# Nanobody design against an acyl-CoA transferase

The target is an acyl-CoA transferase from Alphaproteobacteria.

Target sequence: MSKRLDVLTAVRALVKAALPAADVFGLEPGDEAPARISPGGRVVIRTGDMVETDVDLSPVFYWYDHRIPLEFTAPSEEALDAMFVAIGTAVDADRTLGGLCEWIEPTGPMTEDLHVAGGSSPRGGDTAIVASYGTPNPLT

Starting nanobody, numbered sequentially along the chain: QLQLVESGGGLVQAGGSMRLSCAASGSIRGNGIGWHRQAPGKQRELVAAIRFSRTKYDDSVKGRFTISRDNTKNTVYLQMNSLKVEDTAVYYCARYNLQTLEYDYWGQGTQVTVSS

Computed backbone of the complex, before any changes:
């Protein structure tokens, strides 16, 4: 498996461990969200984009910042905030994904306007984990 | 409100050594820090950078300068050995911004003067 997929898999594991009551989707075929949101919320993990930050030439080695989007849905703003805090805490506890990365850094969240009407409507929010790592080949 | 403060500059004879410090008032955990310098009449240039445990150096200073980081003091150092007159410059530290991929939050600079 590629380094990219190993990192994505490790991020999924971190999210699942940090949010045991949440439904975690993405990265696999047939990963379909149910119609209703669990009380613990939902996180969809996207593959995101890799930005090359450096290249060593002897031997050739590629360094990336890999932005991995996390899309949250929660039954309330309080539940959404709790999910963000849990992820932030989990990242603080393991800044290297067990040595898989040089570093992981969460981004500040983007959330929907609190003025939106609709009583029981879920709350949405987005953040990302930026994983910094290198490979000898961009495809491995 | 991040502030970066350089210190340790001064006058030194060629062949001498000097250590610069870049103390941060806020977190620099996952961010890169670069030492830059600007000699009179020249453009500001990156001298050395550190991010996490990985370091990079301009060819003109490889083997003579060492960048390091002390997370307990929230400080980045530039150890400069075998100094040459051409190393004379104002030295700045700056934070690497992960969103823009450019250096931001520049310090005020510290003068390094290497006399022959």
């Amino acid at each position: 498996m590629s380094k990219r997929l190993d990192v994505l898999t490790a991020v999924r594991a971190l999210v699942k461990a940090a949010l045991p009551a949440a439904d975690v989707f993405g990265l696999e075929p047939g990963d379909e969200a149910p119609a209703r949101i669990s009380p613990g919320g939902r996180v969809v993990i996207r593959t995101g984009d890799m930005v090359e930050t450096d290249v060593d030439l002897s031997p050739v080695f590629y360094w990336y910042d890999h932005r991995i989007p996390l899309e949250f849905t929660a039954p309330s703003e309080e539940a959404l905030d709790a999910m963000f805090v849990a992820i932030g805490t989990a990242v603080d506890a393991d800044r290297t994904l067990g040595g898989l990365c040089e570093w992981i850094e969460p981004t500040g969240p983007m959330t929907e306007d609190l003025h939106v009407a609709g009583g029981s409507s879920p709350r949405g929010g987005d953040t990302a984990i930026v994983a910094s790592y290198g490979t000898p080949n961009p495809l491995t | 409100q991040l502030q970066l403060v350089e210190s340790g500059g001064g006058l030194v004879q060629a062949g001498g050594s000097m250590r610069l410090s870049c103390a941060a008032s806020g977190s620099i955990r996952g961010n890169g820090i670069g030492w830059h310098r600007q000699a009179p009449g020249k453009q500001r240039e990156l001298v050395a950078a550190i991010r996490f445990s990985r370091t990079k150096y301009d060819d003109s200073v490889k083997g003579r300068f060492t960048i390091s980081r002390d997370n307990t003091k929230n400080t980045v150092y530039l150890q400069m050995n075998s100094l040459k007159v051409e190393d004379t410059a104002v030295y700045y530290c700056a934070r690497y911004n992960l969103q823009t991929l450019e250096y931001d939050y520049w310090g005020q600079g510290t003068q390094v003067t290497v006399s022959s």

Every structure and effect described here is a computational prediction, with no experimental confirmation.

## The CDR1, CDR2 and CDR3 loops

If you make Gly30Ser in CDR1 and Arg51Lys in CDR2 of the starting binder, predicted binding goes down. The mutations add a small hydroxyl side chain and exchange one positive group for another. Neither binder is placed reliably on the target, so contacts cannot explain the drop.

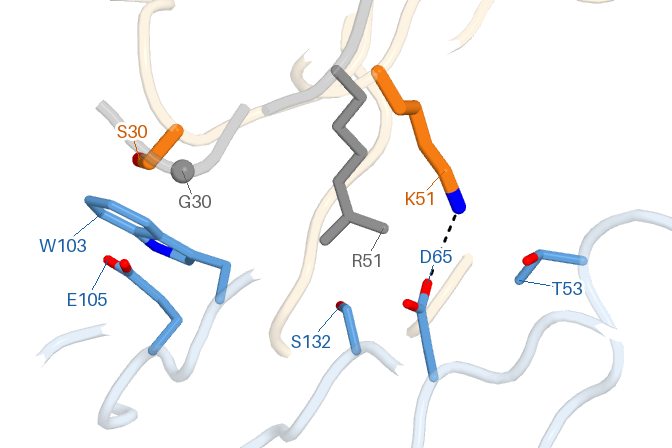
Gly30Ser and Arg51Lys with target Thr53, Asp65, Trp103 and Glu105; old side chains are gray, new ones orange and target residues blue. Each close-up shows one of several predicted models, with close polar atoms joined by dashes; the text follows the consensus of the predictions, so the two can differ.

Introduced into the starting binder, Gly32Ile in CDR1 and Leu98Phe in CDR3 are a predicted setback. Both add hydrophobic bulk, but the binding geometry stays uncertain and their effects cannot be separated.

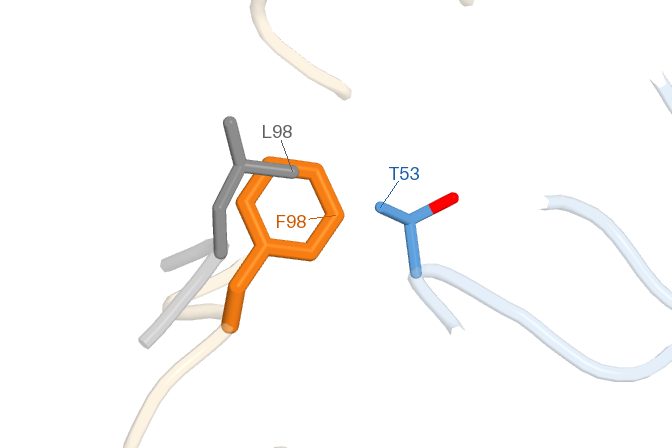
Leu98Phe with target Thr53, the old binder overlaid on the new pose.

With Gly30Phe in CDR1 and Arg54Trp in CDR2, the binder is expected to underperform the start. It gains two aromatic side chains and loses a positive charge, without settling into a dependable position on the target.

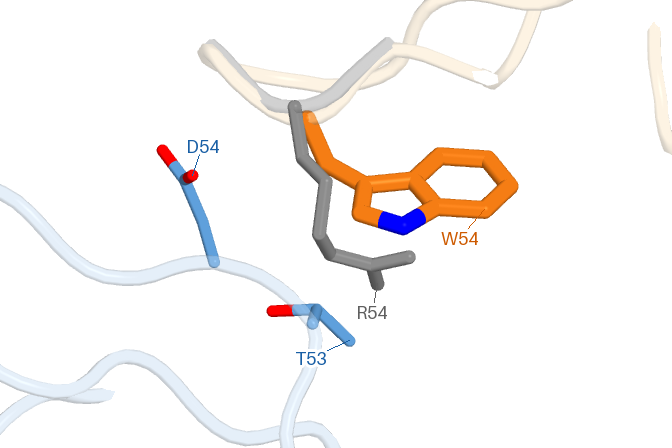
Arg54Trp with target Thr53 and Asp54, the old binder overlaid on the new pose.

If you make Arg51Asn and Phe52Tyr in CDR2, predicted binding falls below that of the start. A shorter, neutral amide replaces the arginine and the adjacent ring gains a hydroxyl, but there are no trustworthy contacts to interpret.

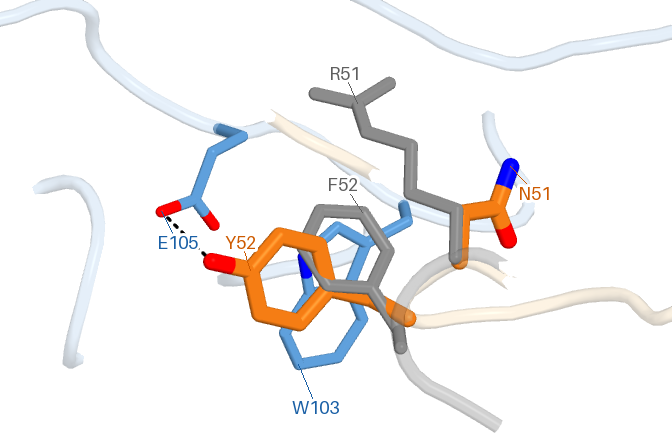
Arg51Asn and Phe52Tyr with target Trp103 and Glu105, the old binder overlaid on the new pose.

Introduced together, Asn31Leu in CDR1 and Leu101Arg in CDR3 are about neutral for predicted binding. One loop becomes more hydrophobic and the other more positive, and the placement remains unresolved. The starting binder is still the best design so far.

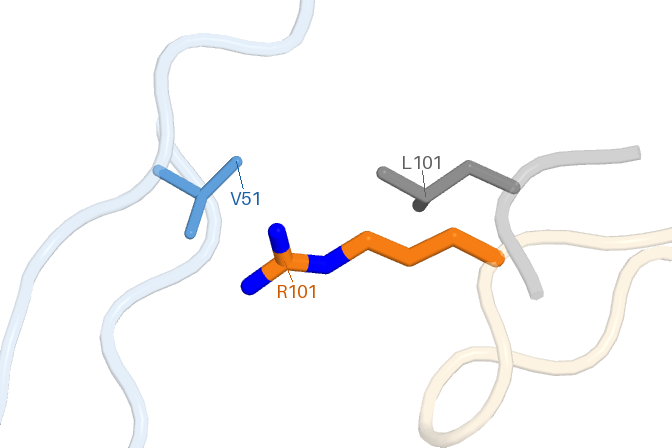
Leu101Arg with target Val51.

## CDR3 position 98 and the neighbouring loops

As long as Gly30Thr and Leu98Phe are both included, the binder is predicted to outbind the start by a wide margin. It now has a well-defined placement, with its Thr30 against target Glu105 and its Phe98 against target Thr53.

Threonine may restrain a loop that glycine leaves flexible, while phenylalanine offers a broad packing surface. Leu98Phe also appears in the weaker design with Gly32Ile, so the credit goes to the pair. Both mutations are carried forward.

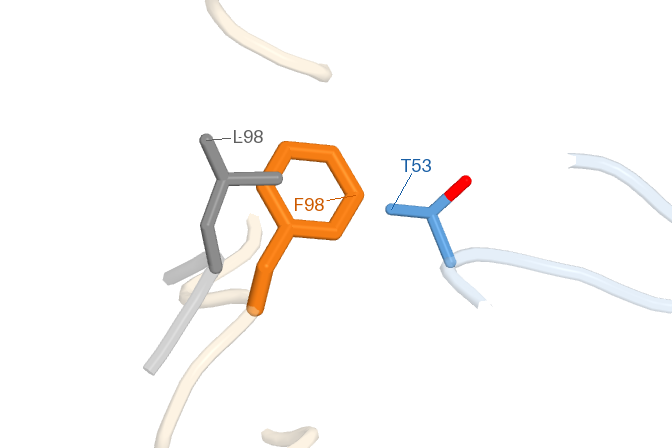
Leu98Phe with target Thr53, the old binder overlaid on the new pose.

If you make Phe52Leu and Phe98Ile in this new binder, predicted binding drops sharply. Beforehand, binder Phe52 rests against target Glu102, Trp103 and Ser132, and binder Phe98 against target Thr53. Afterwards, the placement is uncertain. Smaller aliphatic side chains may fail to replace the packing of a flat ring, though either mutation could be responsible. Both phenylalanines stay.

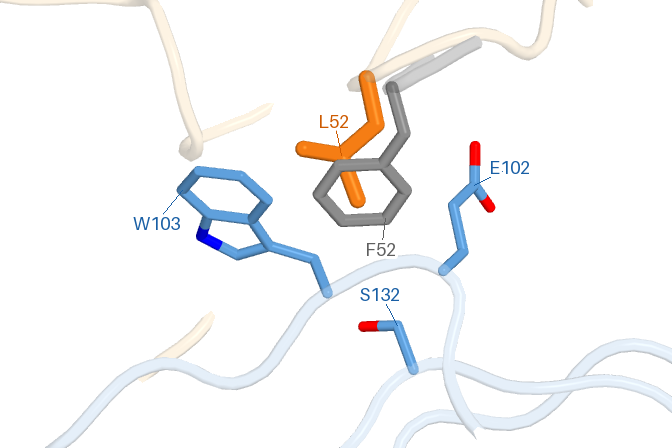
Phe52Leu with target Glu102, Trp103 and Ser132.

Introduced into the same binder, Arg54Met and Phe98Tyr are a major predicted setback. Binder Arg54 forms salt bridges with target Asp54 and Glu102 and lies against target Trp63. Methionine is also long but has no charge for those bridges, which plausibly explains why the complex loses its definition. The hydroxyl added to the ring that meets target Thr53 could also contribute. Neither mutation is kept.

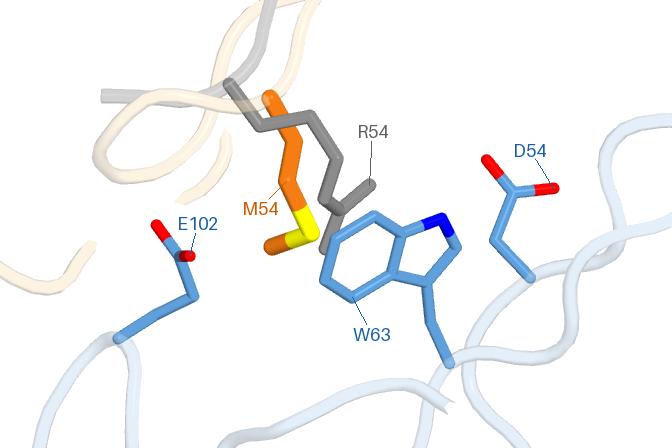
Arg54Met with target Asp54, Trp63 and Glu102.

## Around the target strand from Val51 to Asp56

With Gly32Tyr and Leu101Arg included, the binder is expected to outbind the best design so far. Neither original residue makes a lasting contact with the target. The new Tyr32 lies against target Asp54 and hydrogen-bonds to it, while binder Arg101 just grazes target Glu52.

A hydroxyl donor and a positive charge both suit this acidic strand. Tyrosine makes the clearer contact, but neither mutation is tested alone. Both are carried forward.

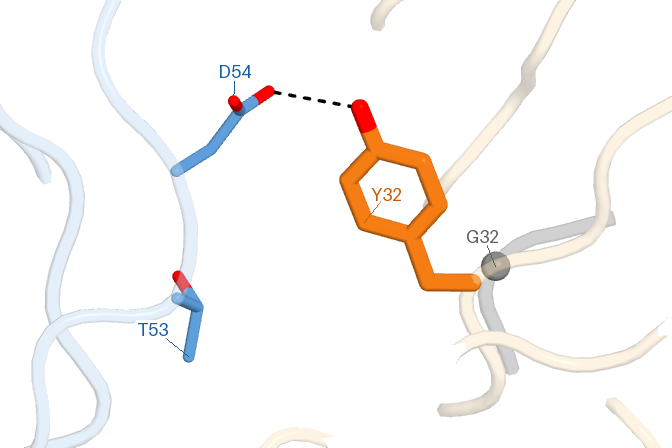
Gly32Tyr with target Thr53 and Asp54.

If you then make Arg51Leu and Lys56Ile in CDR2, predicted binding falls steeply. Binder Arg51 forms a salt bridge with target Asp65, and binder Lys56 with target Asp54 and Asp56. Hydrophobic replacements cannot pair with these carboxylates, a likely reason that the design has no clear binding position. The charged residues stay.

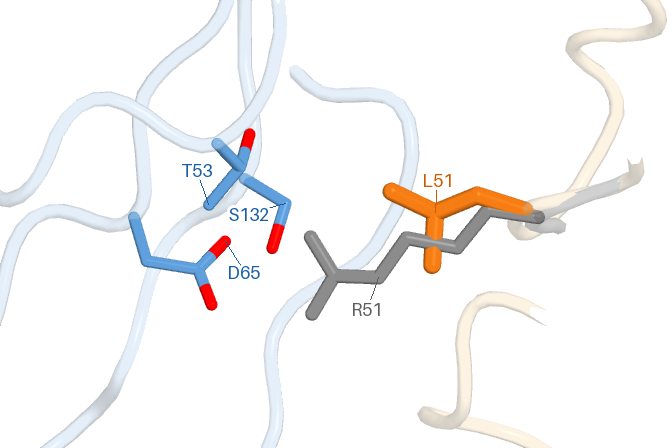
Arg51Leu with target Thr53, Asp65 and Ser132, the variant overlaid on the earlier pose.

Introduced into the best design so far, Ser53Glu in CDR2 and Tyr96Leu in CDR3 are a predicted improvement. Their own contacts do not explain it: binder position 53 has no persistent partner before or after, and position 96 only brushes target Thr53 with either side chain.

Elsewhere, binder Lys56 gains a hydrogen bond to the backbone of target Val55, and binder Arg29 is no longer close to the like charge of target Arg95. The benefit may therefore come indirectly, from an adjusted fit with less repulsion. Both mutations are carried forward.

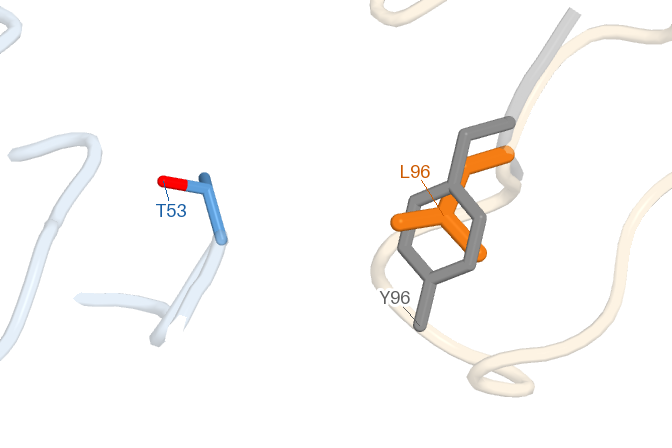
Tyr96Leu with target Thr53.

## The arginines of CDR1 and CDR2

With Arg51Ser and Arg54Met, the binder is expected to fall far short of the best design so far. The two arginines supply salt bridges to target Asp65, Asp54 and Glu102, along with packing against target Trp63. With neutral side chains in their place, no reliable complex emerges. This fits the earlier losses involving these positions and suggests that charge pairing helps hold CDR2 in place. Both arginines stay.

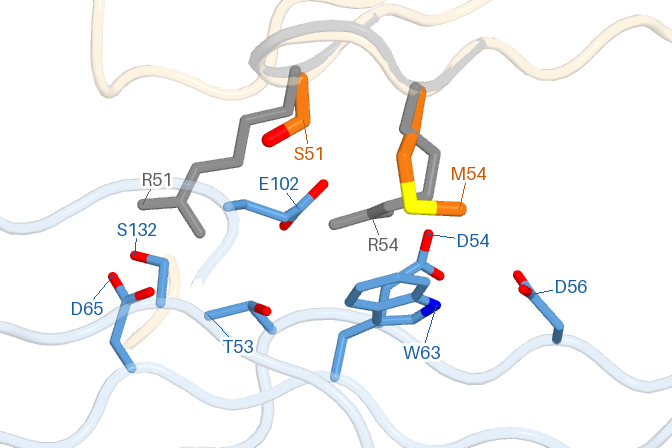
Arg51Ser and Arg54Met with target Asp54, Trp63, Asp65 and Glu102, the variant overlaid on the earlier pose.

If you make Arg29Gln and Arg51Ser, predicted binding goes down sharply. Binder Arg29 lies against target Trp103, which a shorter glutamine may cover less well, and serine cannot reproduce the salt bridge from binder Arg51 to target Asp65. The placement becomes uncertain. Because Arg51Ser is shared with the previous design, the separate cost of Arg29Gln is unknown. Neither mutation is kept.

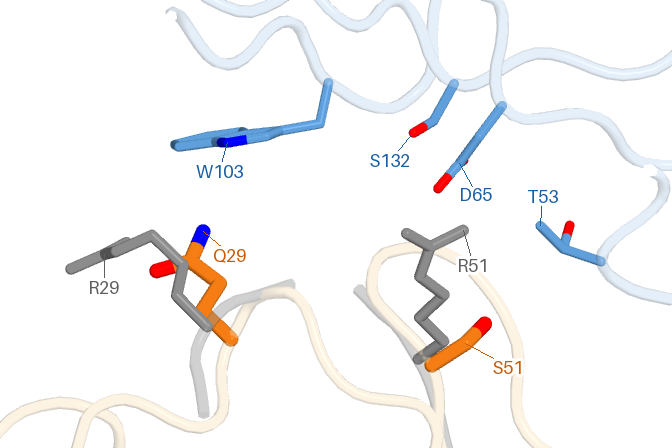
Arg29Gln and Arg51Ser with target Asp65 and Trp103, the variant overlaid on the earlier pose.

## The patches around target Thr53 and Trp103

Introduced into the best design so far, Phe98Leu and Arg101Gly are a setback for predicted binding. Leucine still packs against target Thr53, as phenylalanine does. Binder Arg101, which by this stage forms a salt bridge with target Glu52, gives way to a glycine with no stable contact. The lost bridge is a plausible cause, although the smaller side chain at 98 or a looser loop may also matter. Phe98 and Arg101 stay.

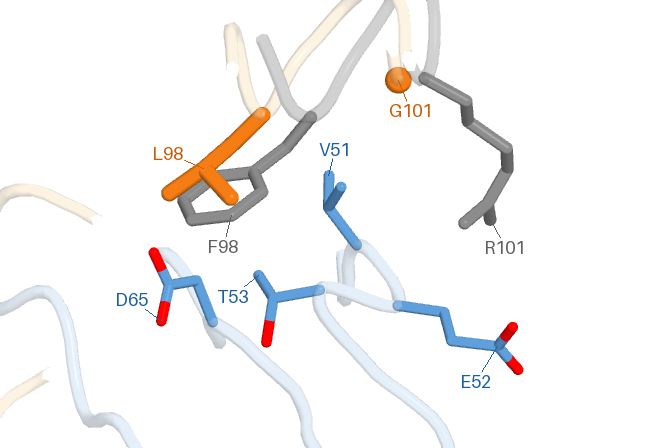
Phe98Leu and Arg101Gly with target Val51, Glu52, Thr53 and Asp65.

As long as Thr30Phe and Phe52Gly are included, the binder is predicted to trail the best design so far by a large margin. Binder Thr30 sits against target Glu105, where a ring may be too bulky, and glycine removes the side chain that meets target Glu102, Trp103 and Ser132. The complex becomes poorly defined, as in the design containing Phe52Leu, which suggests a role for that aromatic packing. Neither mutation is kept.

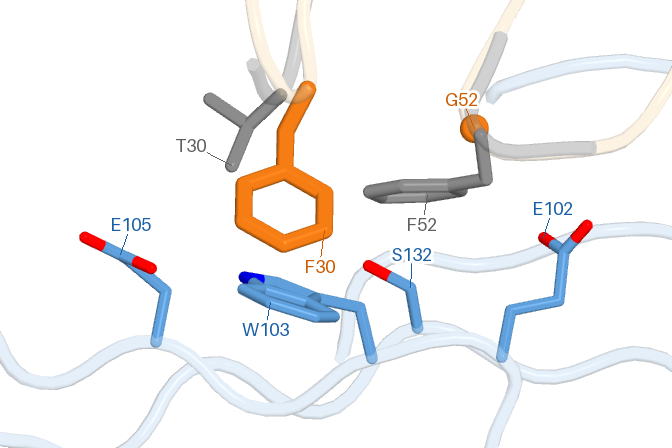
Thr30Phe and Phe52Gly with target Glu102, Trp103, Glu105 and Ser132, the variant overlaid on the earlier pose.

## The whole interface

The best design overall carries Gly30Thr, Gly32Tyr, Ser53Glu, Tyr96Leu, Leu98Phe and Leu101Arg. It is predicted to bind far better than the start, with a confidently modelled interface.

Final sequence: QLQLVESGGGLVQAGGSMRLSCAASGSIRTNYIGWHRQAPGKQRELVAAIRFERTKYDDSVKGRFTISRDNTKNTVYLQMNSLKVEDTAVYYCARLNFQTREYDYWGQGTQVTVSS

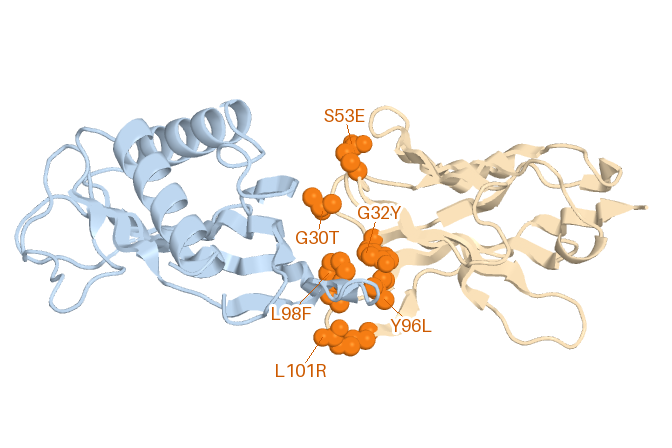
The final complex, with the target pale blue, the binder pale orange and side chains that differ from the start as orange spheres.

The predictions favor a binder that meets the target's acidic strands with long, positive side chains. In CDR2, Arg51 pairs with target Asp65, Arg54 with target Asp54 and Glu102, and Lys56 with target Asp54 and Asp56 as well as the Val55 backbone. In CDR3, Arg101 reaches target Glu52.

Around these charges, they favor aromatic packing from Phe52 at target Trp103 and Phe98 at target Thr53, plus a hydrogen-bonding Tyr32 at target Asp54. A compact Thr30 fits against target Glu105, and the long Arg29 side chain lies on target Trp103. Binder Glu53 and Leu96 are favored together, apparently for indirect reasons.

The predictions disfavor designs that neutralize the positive CDR2 residues, strip the ring from position 52, put phenylalanine at 30 or shrink both 98 and 101. Because every mutation is tested as part of a pair, these preferences are firmer for combinations than for single residues.